# Redesigning a nanobody against an archaeal peptidyl-tRNA hydrolase

The starting design is a 123-residue nanobody with no dependable modelled position on its target, an archaeal peptidyl-tRNA hydrolase. All structures and outcomes here come from computation, not experiment.

Target: MYEQVIIIRNDLKMGKGKIAAQASHAAIQAFLHAEKICPDVVKKWMNEGQKKVVLKVNSESELLEVFKNANIEGLPVGLIRDAGRTQIASGTLTAVGIGPEKEEKISKITKDLKLL

Starting nanobody: QVQLQESGGGLVQAGGSLRLSCAASERTVVFPTMGWFRQAPGREREFLAQISYSGDNIYYAESVKDRTTISRDNAKNTVYLEMNNLNADDTGIYFCAASLLLDRVSESEYDYWGQGTQVTVSS

In silico complex, binder last:
């Protein structure tokens, strides 16, 4: 079974609308990456109904560690920041998308993370 | 869709400097690695420099490392290339590229490419 996993910075205390927007950015970017590197997996995931799982982390460093590990495993990824308005010097990292890919491969990265 | 747009090219005198910038159209997506390449007339495209999102991992091609600086502004999703002491061999099309991978990234691992900007070095 194929899934996409979305990781949200729970420590940021984002409102429901912002969480939905950031998760959407992560899903789209990871999907676009997957279309380039594993189009057959994307097709299977799409045919199964595009299963998504939303998990949380409580810091920027936890978010980046998950992203780094997914990258090392060659999984499709997307790293998202809150672009905000102008004047935010670095932009806050808010979300990571991983996959789509087989659940077993993604779980190696995400097994200890909690549901949002 | 992500689009990369280079700017700052044009005619430069030998011994002068170039300063290129490259902005990503999408501002919410983070590119863990961004880089610069160039293609001189009649030659294969060559790597010049790459920089990680944190700025901690920077790699330069050996042939240009003494006179080249790469930097980035994550707030603007923009990467810069400065190259000094230009000569005729620096004439070519300069390309910005971005990867979703961390650390040292080979040319084939860059996912997004700009259209390129022409730099011409005159004597």
């Amino acid at each position: 079974m194929y899934e996409q996993v979305i990781i949200i910075r729970n420590d940021l205390k984002m409102g429901k609308g912002k969480i939905a927007a950031q998760a959407s950015h992560a899903a789209i970017q990871a999907f676009l990456h997957a279309e380039k590197i594993c189009p057959d997996v994307v097709k299977k995931w799409m045919n199964e109904g595009q299963k998504k799982v939303v998990l949380k982390v409580n810091s920027e460093s936890e978010l980046l560690e998950v992203f780094k590990n997914a990258n090392i495993e060659g999984l499709p990824v997307g790293l998202i920041r809150d672009a905000g308005r102008t004047q935010i010097a670095s932009g806050t990292l808010t979300a990571v998308g991983i996959g789509p890919e087989k659940e077993e491969k993604i779980s190696k990265i995400t097994k200890d993370l909690k549901l949002l | 869709q992500v689009q990369l747009q280079e700017s700052g090219g044009g005619l430069v005198q030998a011994g002068g400097s170039l300063r290129l910038s490259c902005a990503a159209s999408e501002r919410t997506v983070v590119f863990p690695t961004m880089g610069w390449f160039r293609q001189a007339p009649g030659r294969e495209r060559e790597f010049l420099a790459q920089i990680s999102y944190s700025g901690d991992n920077i790699y330069y091609a050996e042939s240009v490392k003494d006179r080249t600086t790469i930097s980035r502004d994550n707030a603007k999703n923009t990467v810069y290339l400065e190259m000094n002491n230009l000569n005729a061999d620096d004439t070519g099309i300069y390309f910005c590229a971005a990867s979703l991978l961390l650390d040292r990234v080979s040319e084939s691992e860059y996912d997004y490419w700009g259209q390129g900007t022409q730099v011409t070095v005159s004597s």

Residues are numbered sequentially along each chain, not by an antibody scheme. Each round alters the running best, initially the starting design.

## Round 1: L100F

The predicted effect of L100F is that binding gets neither stronger nor weaker. With leucine or phenylalanine at this CDR3 position, the binder finds no settled placement, leaving no contacts to compare.

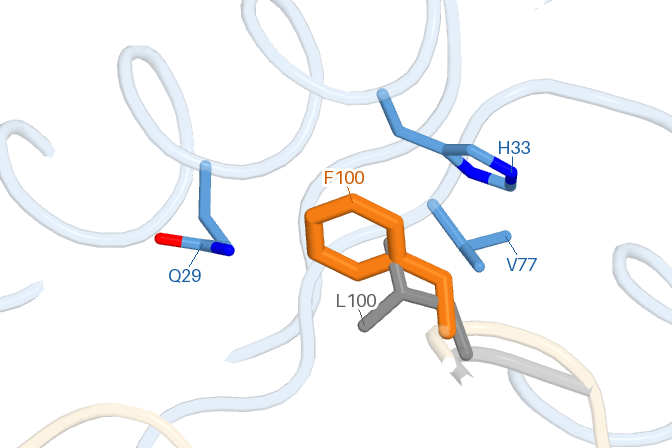
L100F near target Gln29, His33 and Val77, with the old side chain gray, the new one orange and target residues blue. These views use one predicted model apiece and draw its polar contacts as dashes; the text follows the consensus of the predictions, so the two can differ.

## Round 2: L101Y

For predicted binding, L101Y is highly beneficial. The binder now docks convincingly. Its CDR3 Tyr101 rests against target His33, Asn71, Gly74 and Val77 and hydrogen-bonds to the backbone of Gly74 and Leu75. Tyrosine offers a broad ring with a polar tip, which plausibly suits this meeting of helix and loop. This design becomes the running best.

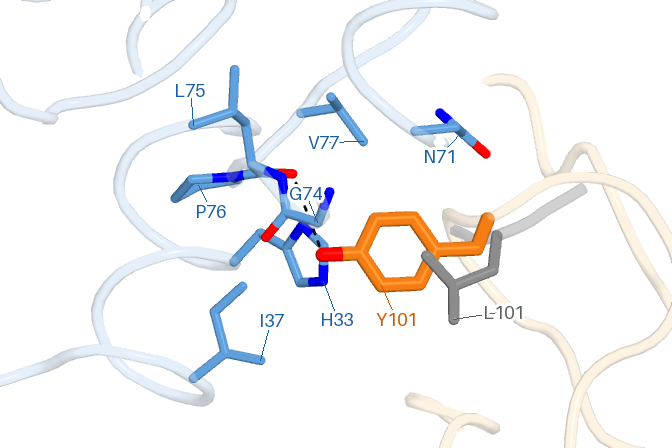
L101Y among target His33, Asn71, Gly74, Leu75 and Val77.

## Round 3: L100Y

Carrying L100Y, the binder is predicted to be weaker than the running best. Like leucine, Tyr100 lies against target Gln29 and His33, and it adds hydrogen bonds to Gln29 and, through its backbone, Asn71. However, binder Tyr101 loses target Leu75 and Val77, and binder Tyr112 loses its bond to Gln29. The larger ring may unsettle its neighbours, outweighing new framework contacts with target Arg81 and Ser90.

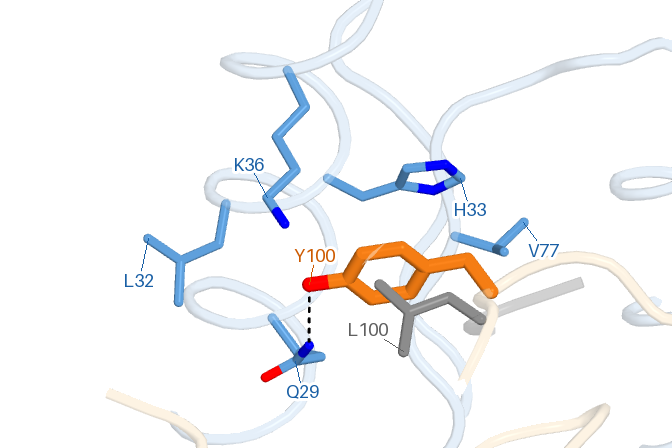
L100Y beside target Gln29 and His33.

## Round 4: T28I+V30S

Given T28I+V30S, the binder is expected to bind much worse. Its placement becomes uncertain. In CDR1, Thr28 had touched target His25, and Val30 had leaned on Leu79 and Arg81. Their backbones paired with Arg81 and Leu79 respectively, along a target strand. Serine may remove nonpolar support for that pairing, but the two changes cannot be separated.

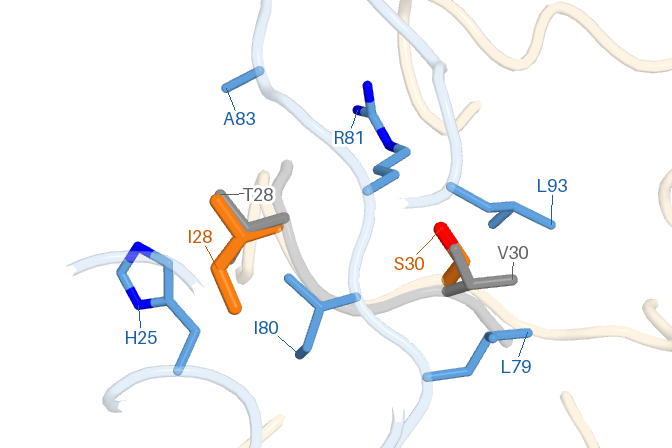
T28I+V30S near target His25, Leu79 and Arg81.

## Round 5: T28S

T28S is expected to weaken binding. Ser28 keeps threonine's contact with target His25 and its backbone pairing with Arg81, and even gains a hydrogen bond to His25. Yet binder Tyr101 loses its hold on target Gly74 and Leu75. Removing a methyl group in CDR1 may let the whole binder shift.

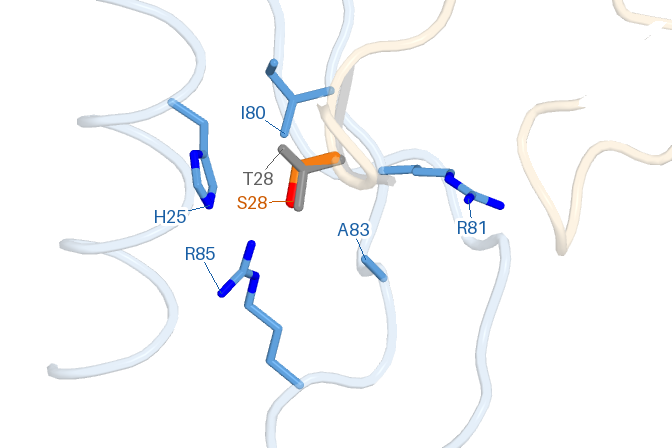
T28S beside target His25 and Arg81.

## Round 6: V29N

As far as modelled binding goes, V29N is severely detrimental. The binder's Val29 had nestled against the target's Gln29, whereas with asparagine no reliable complex emerges. A polar amide may be a poor substitute for valine's compact, strand-favoring side chain.

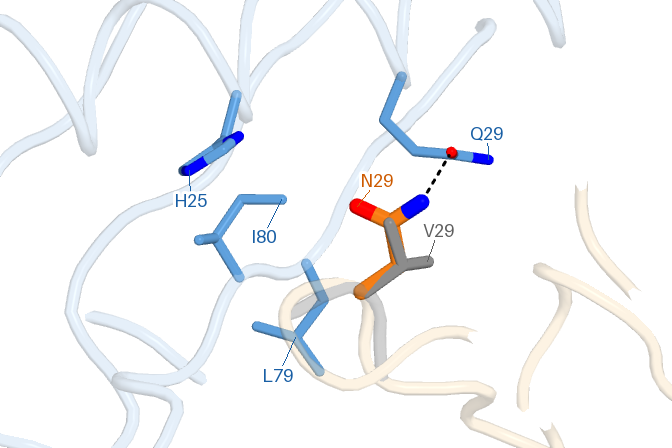
V29N near target His25, Gln29 and Ile80.

## Round 7: Y53N+Y112N

With Y53N+Y112N, the binder is computed to be far weaker than the running best. It no longer docks reliably. Its CDR2 Tyr53 had only grazed target Arg81, Gly91 and Leu93, while CDR3 Tyr112 hydrogen-bonded to Gln29. Asparagine lacks tyrosine's reach and surface, though either loss could be responsible.

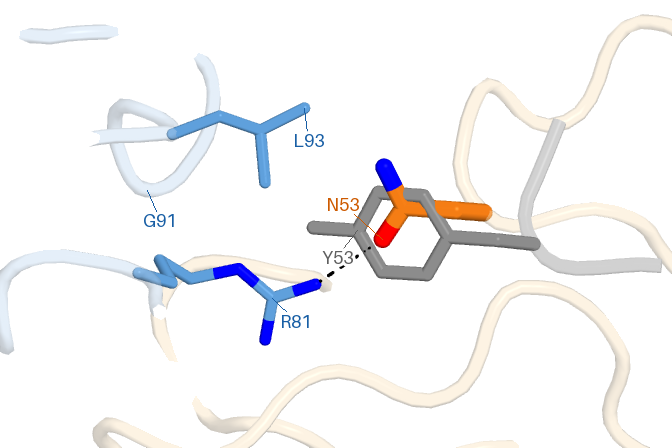
Y53N near target Arg81, Gly91 and Leu93.

## Round 8: Y101F

If given Y101F, the binder is predicted to bind far worse. The model can no longer place it. Phenylalanine keeps the ring but lacks the hydroxyl, suggesting that an aromatic residue here depends on hydrogen bonding to the backbone of target Gly74 and Leu75.

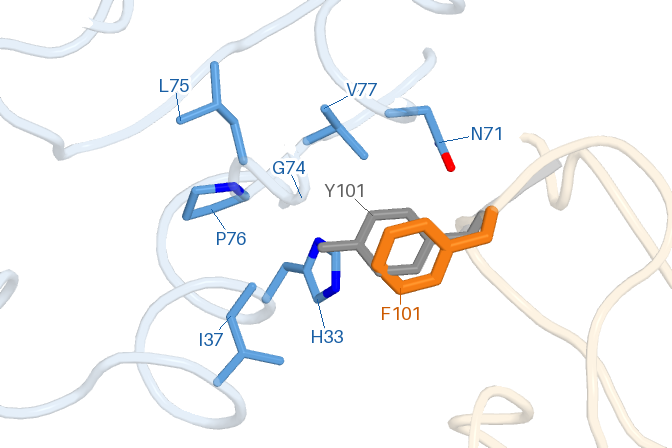
Y101F among target His33, Asn71, Gly74 and Leu75.

## Round 9: L100V+Y101V

The expected effect of L100V+Y101V is that binding stays about the same. Binder Val100 keeps target His33 but loses Gln29, and Val101 only brushes His33 and Asn71. Binder Asp111 trades a backbone hydrogen bond to target Lys36 for a salt bridge. That may compensate, but the contacts do not fully explain the tie. Tyrosine at 101 is apparently not the only workable solution, although it stays in the running best.

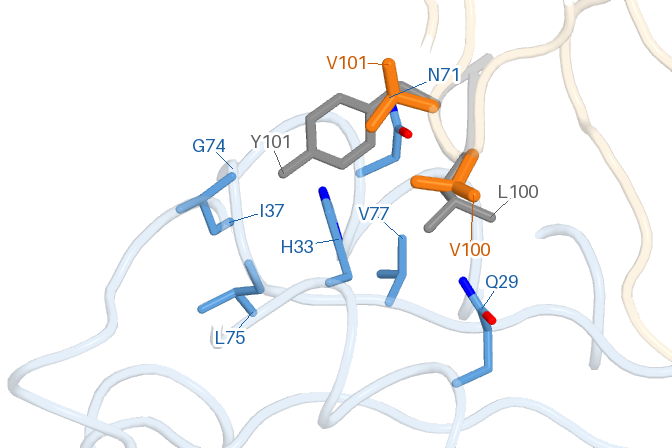
L100V+Y101V near target Gln29, His33 and Asn71.

## Round 10: T28F+Y53W

In terms of predicted binding, T28F+Y53W is beneficial. Binder Phe28 preserves the contact with target His25 and the backbone pairing with Arg81, while also reaching Ala83. Binder Trp53 settles against target Leu93, which tyrosine only skimmed. Added nonpolar contact may outweigh the loss of binder Asp111's backbone bond to target Lys36. Neither change is tested alone, and both enter the running best.

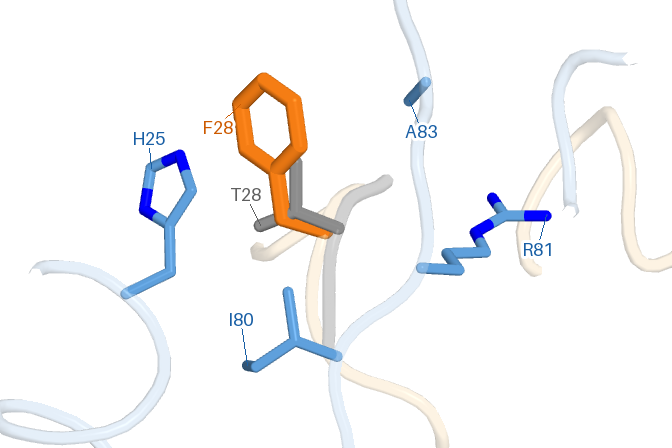
T28F beside target His25, Ile80, Arg81 and Ala83.

## Round 11: V29K+L102Q

Carrying V29K+L102Q, the binder is expected to be much weaker than the running best. No trustworthy placement remains. Binder Val29 had met target Gln29, and CDR3 Leu102 had covered target Phe67 and Lys68. Both replacements put polar groups where nonpolar ones made contact, and either could be the cause.

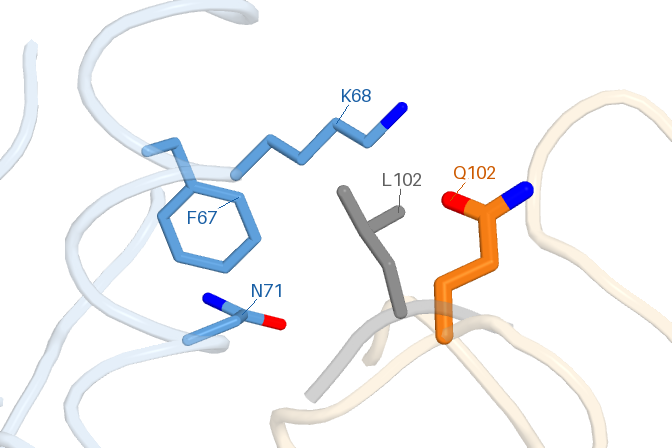
L102Q laid onto the earlier design's pose, near target Phe67, Lys68 and Asn71.

## Round 12: R27F+L102M

Given R27F+L102M, the binder is predicted to bind better. In CDR1, Phe27 keeps arginine's backbone bond to target Arg81 and adds close contact with Arg81 and Ala83. It also removes a positive charge near that target arginine. Binder Met102 reproduces leucine's contacts with target Phe67, Lys68 and Asn71, and framework Asn77 gains a hydrogen bond to Arg81. The new contacts cluster around Arg81, but the credit belongs to the pair, which joins the running best.

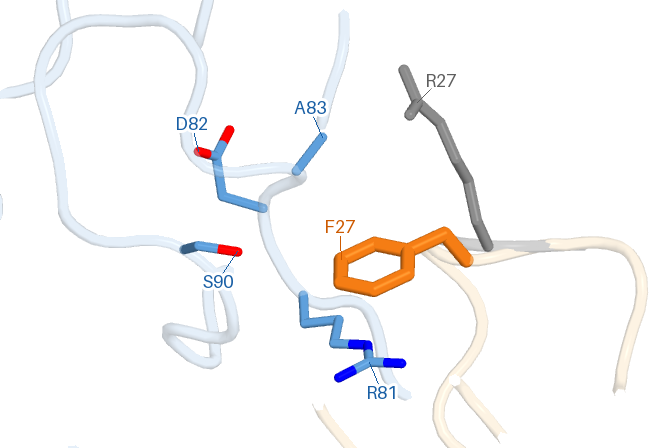
R27F beside target Arg81, Ala83 and Ser90.

## Round 13: V29H+Y101T

V29H+Y101T is expected to make binding much weaker. Binder His29 keeps target Gln29 and adds Ile80, but Thr101 gives up tyrosine's contacts except for a glancing one with Asn71. Hydrogen bonds from binder Asn77, Asp111 and Tyr112 also disappear. Since valine at 101 was tolerated in another pairing, small size there need not be the whole explanation.

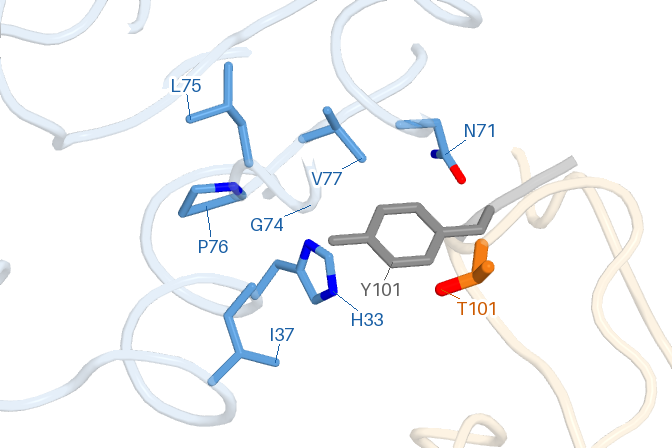
Y101T near target His33, Asn71, Gly74 and Leu75.

## Round 14: F28Y+L100I

For predicted binding, F28Y+L100I is strongly detrimental. Binder Tyr28 loses target Ile80, which Phe28 touches in the running best. Binder Ile100 loses target Gln29, though its backbone bonds to Asn71. Binder Tyr101 also lets go of target Gly74, and Asn77 of Arg81. Either the added hydroxyl or the altered branching may disturb the fit.

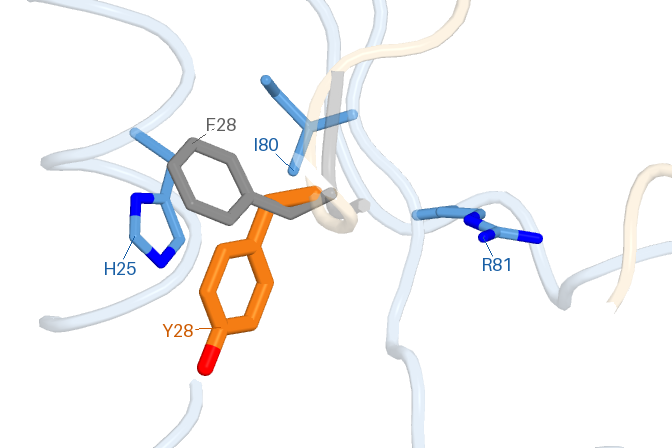
F28Y beside target His25, Ile80 and Arg81.

## Round 15: L100E

With L100E, the binder is predicted to be far weaker than the running best. Glu100 retains leucine's contacts with target Gln29 and His33 and adds a hydrogen bond to Gln29, while binder Phe27 loses its close fit with Arg81. These small differences hardly explain the drop. Partly burying a charge without a salt bridge may be the real cost.

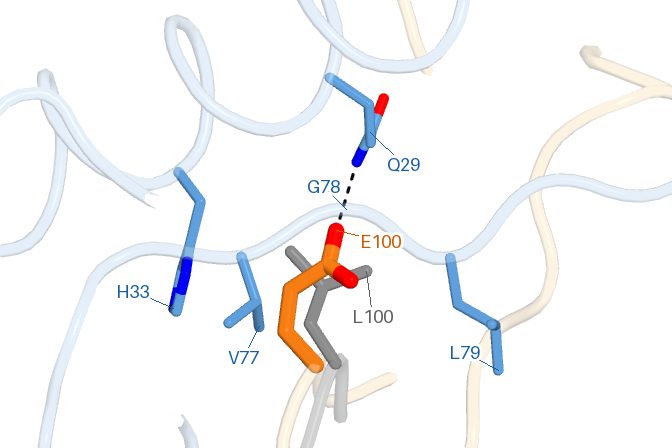
L100E beside target Gln29, His33 and Val77.

## Round 16: F28T+L100F

If given F28T+L100F, the binder is expected to bind much worse. Binder Thr28 loses target Ile80, while Phe100 keeps Gln29 and His33 and gains a backbone bond to Asn71. Binder Tyr101 loses target Gly74 and Leu75. This echoes the disturbance seen with L100Y, though the reversion at 28 may also contribute.

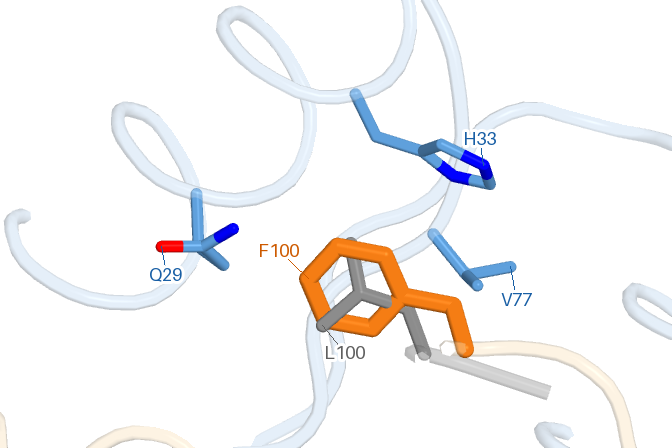
L100F beside target Gln29, His33 and Val77.

## What this target wants

The best design comes from round 12 and carries R27F+T28F+Y53W+L101Y+L102M. It has a well-defined modelled interface and is predicted to bind far better than the start.

Final nanobody: QVQLQESGGGLVQAGGSLRLSCAASEFFVVFPTMGWFRQAPGREREFLAQISWSGDNIYYAESVKDRTTISRDNAKNTVYLEMNNLNADDTGIYFCAASLYMDRVSESEYDYWGQGTQVTVSS

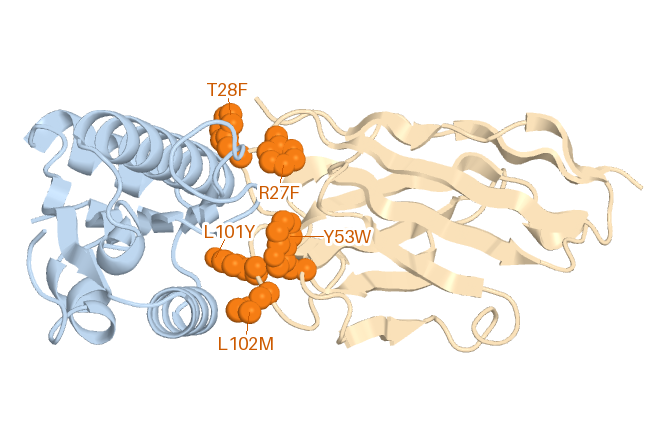
The final complex, with the target pale blue, the binder pale orange and side chains that differ from the start as orange spheres.

The predictions favor a CDR1 whose backbone pairs with target Leu79 and Arg81, with phenylalanines at 27 and 28 and valines at 29 and 30. Binder Trp53, which now lies against Arg81, and framework Asn74 and Asn77 complete this patch. The preferences at 27, 30, 53 and 102 rest on paired changes.

In CDR3, they favor a moderately sized nonpolar residue such as Leu100 against target Gln29 and His33, then Tyr101 bonding to the Gly74–Leu75 backbone, then nonpolar Met102 over Phe67 and Lys68. Around these, binder Asp103 forms a salt bridge with target Lys68, Asp111 bonds to His33, and Tyr112 bonds to Gln29.

The predictions argue against serine at 28, asparagine at 29, tyrosine or glutamate at 100, and phenylalanine at 101. New hydrogen bonds at 28 and 100 repeatedly accompany weaker predicted binding, so an added contact is best judged together with what the rest of the interface loses.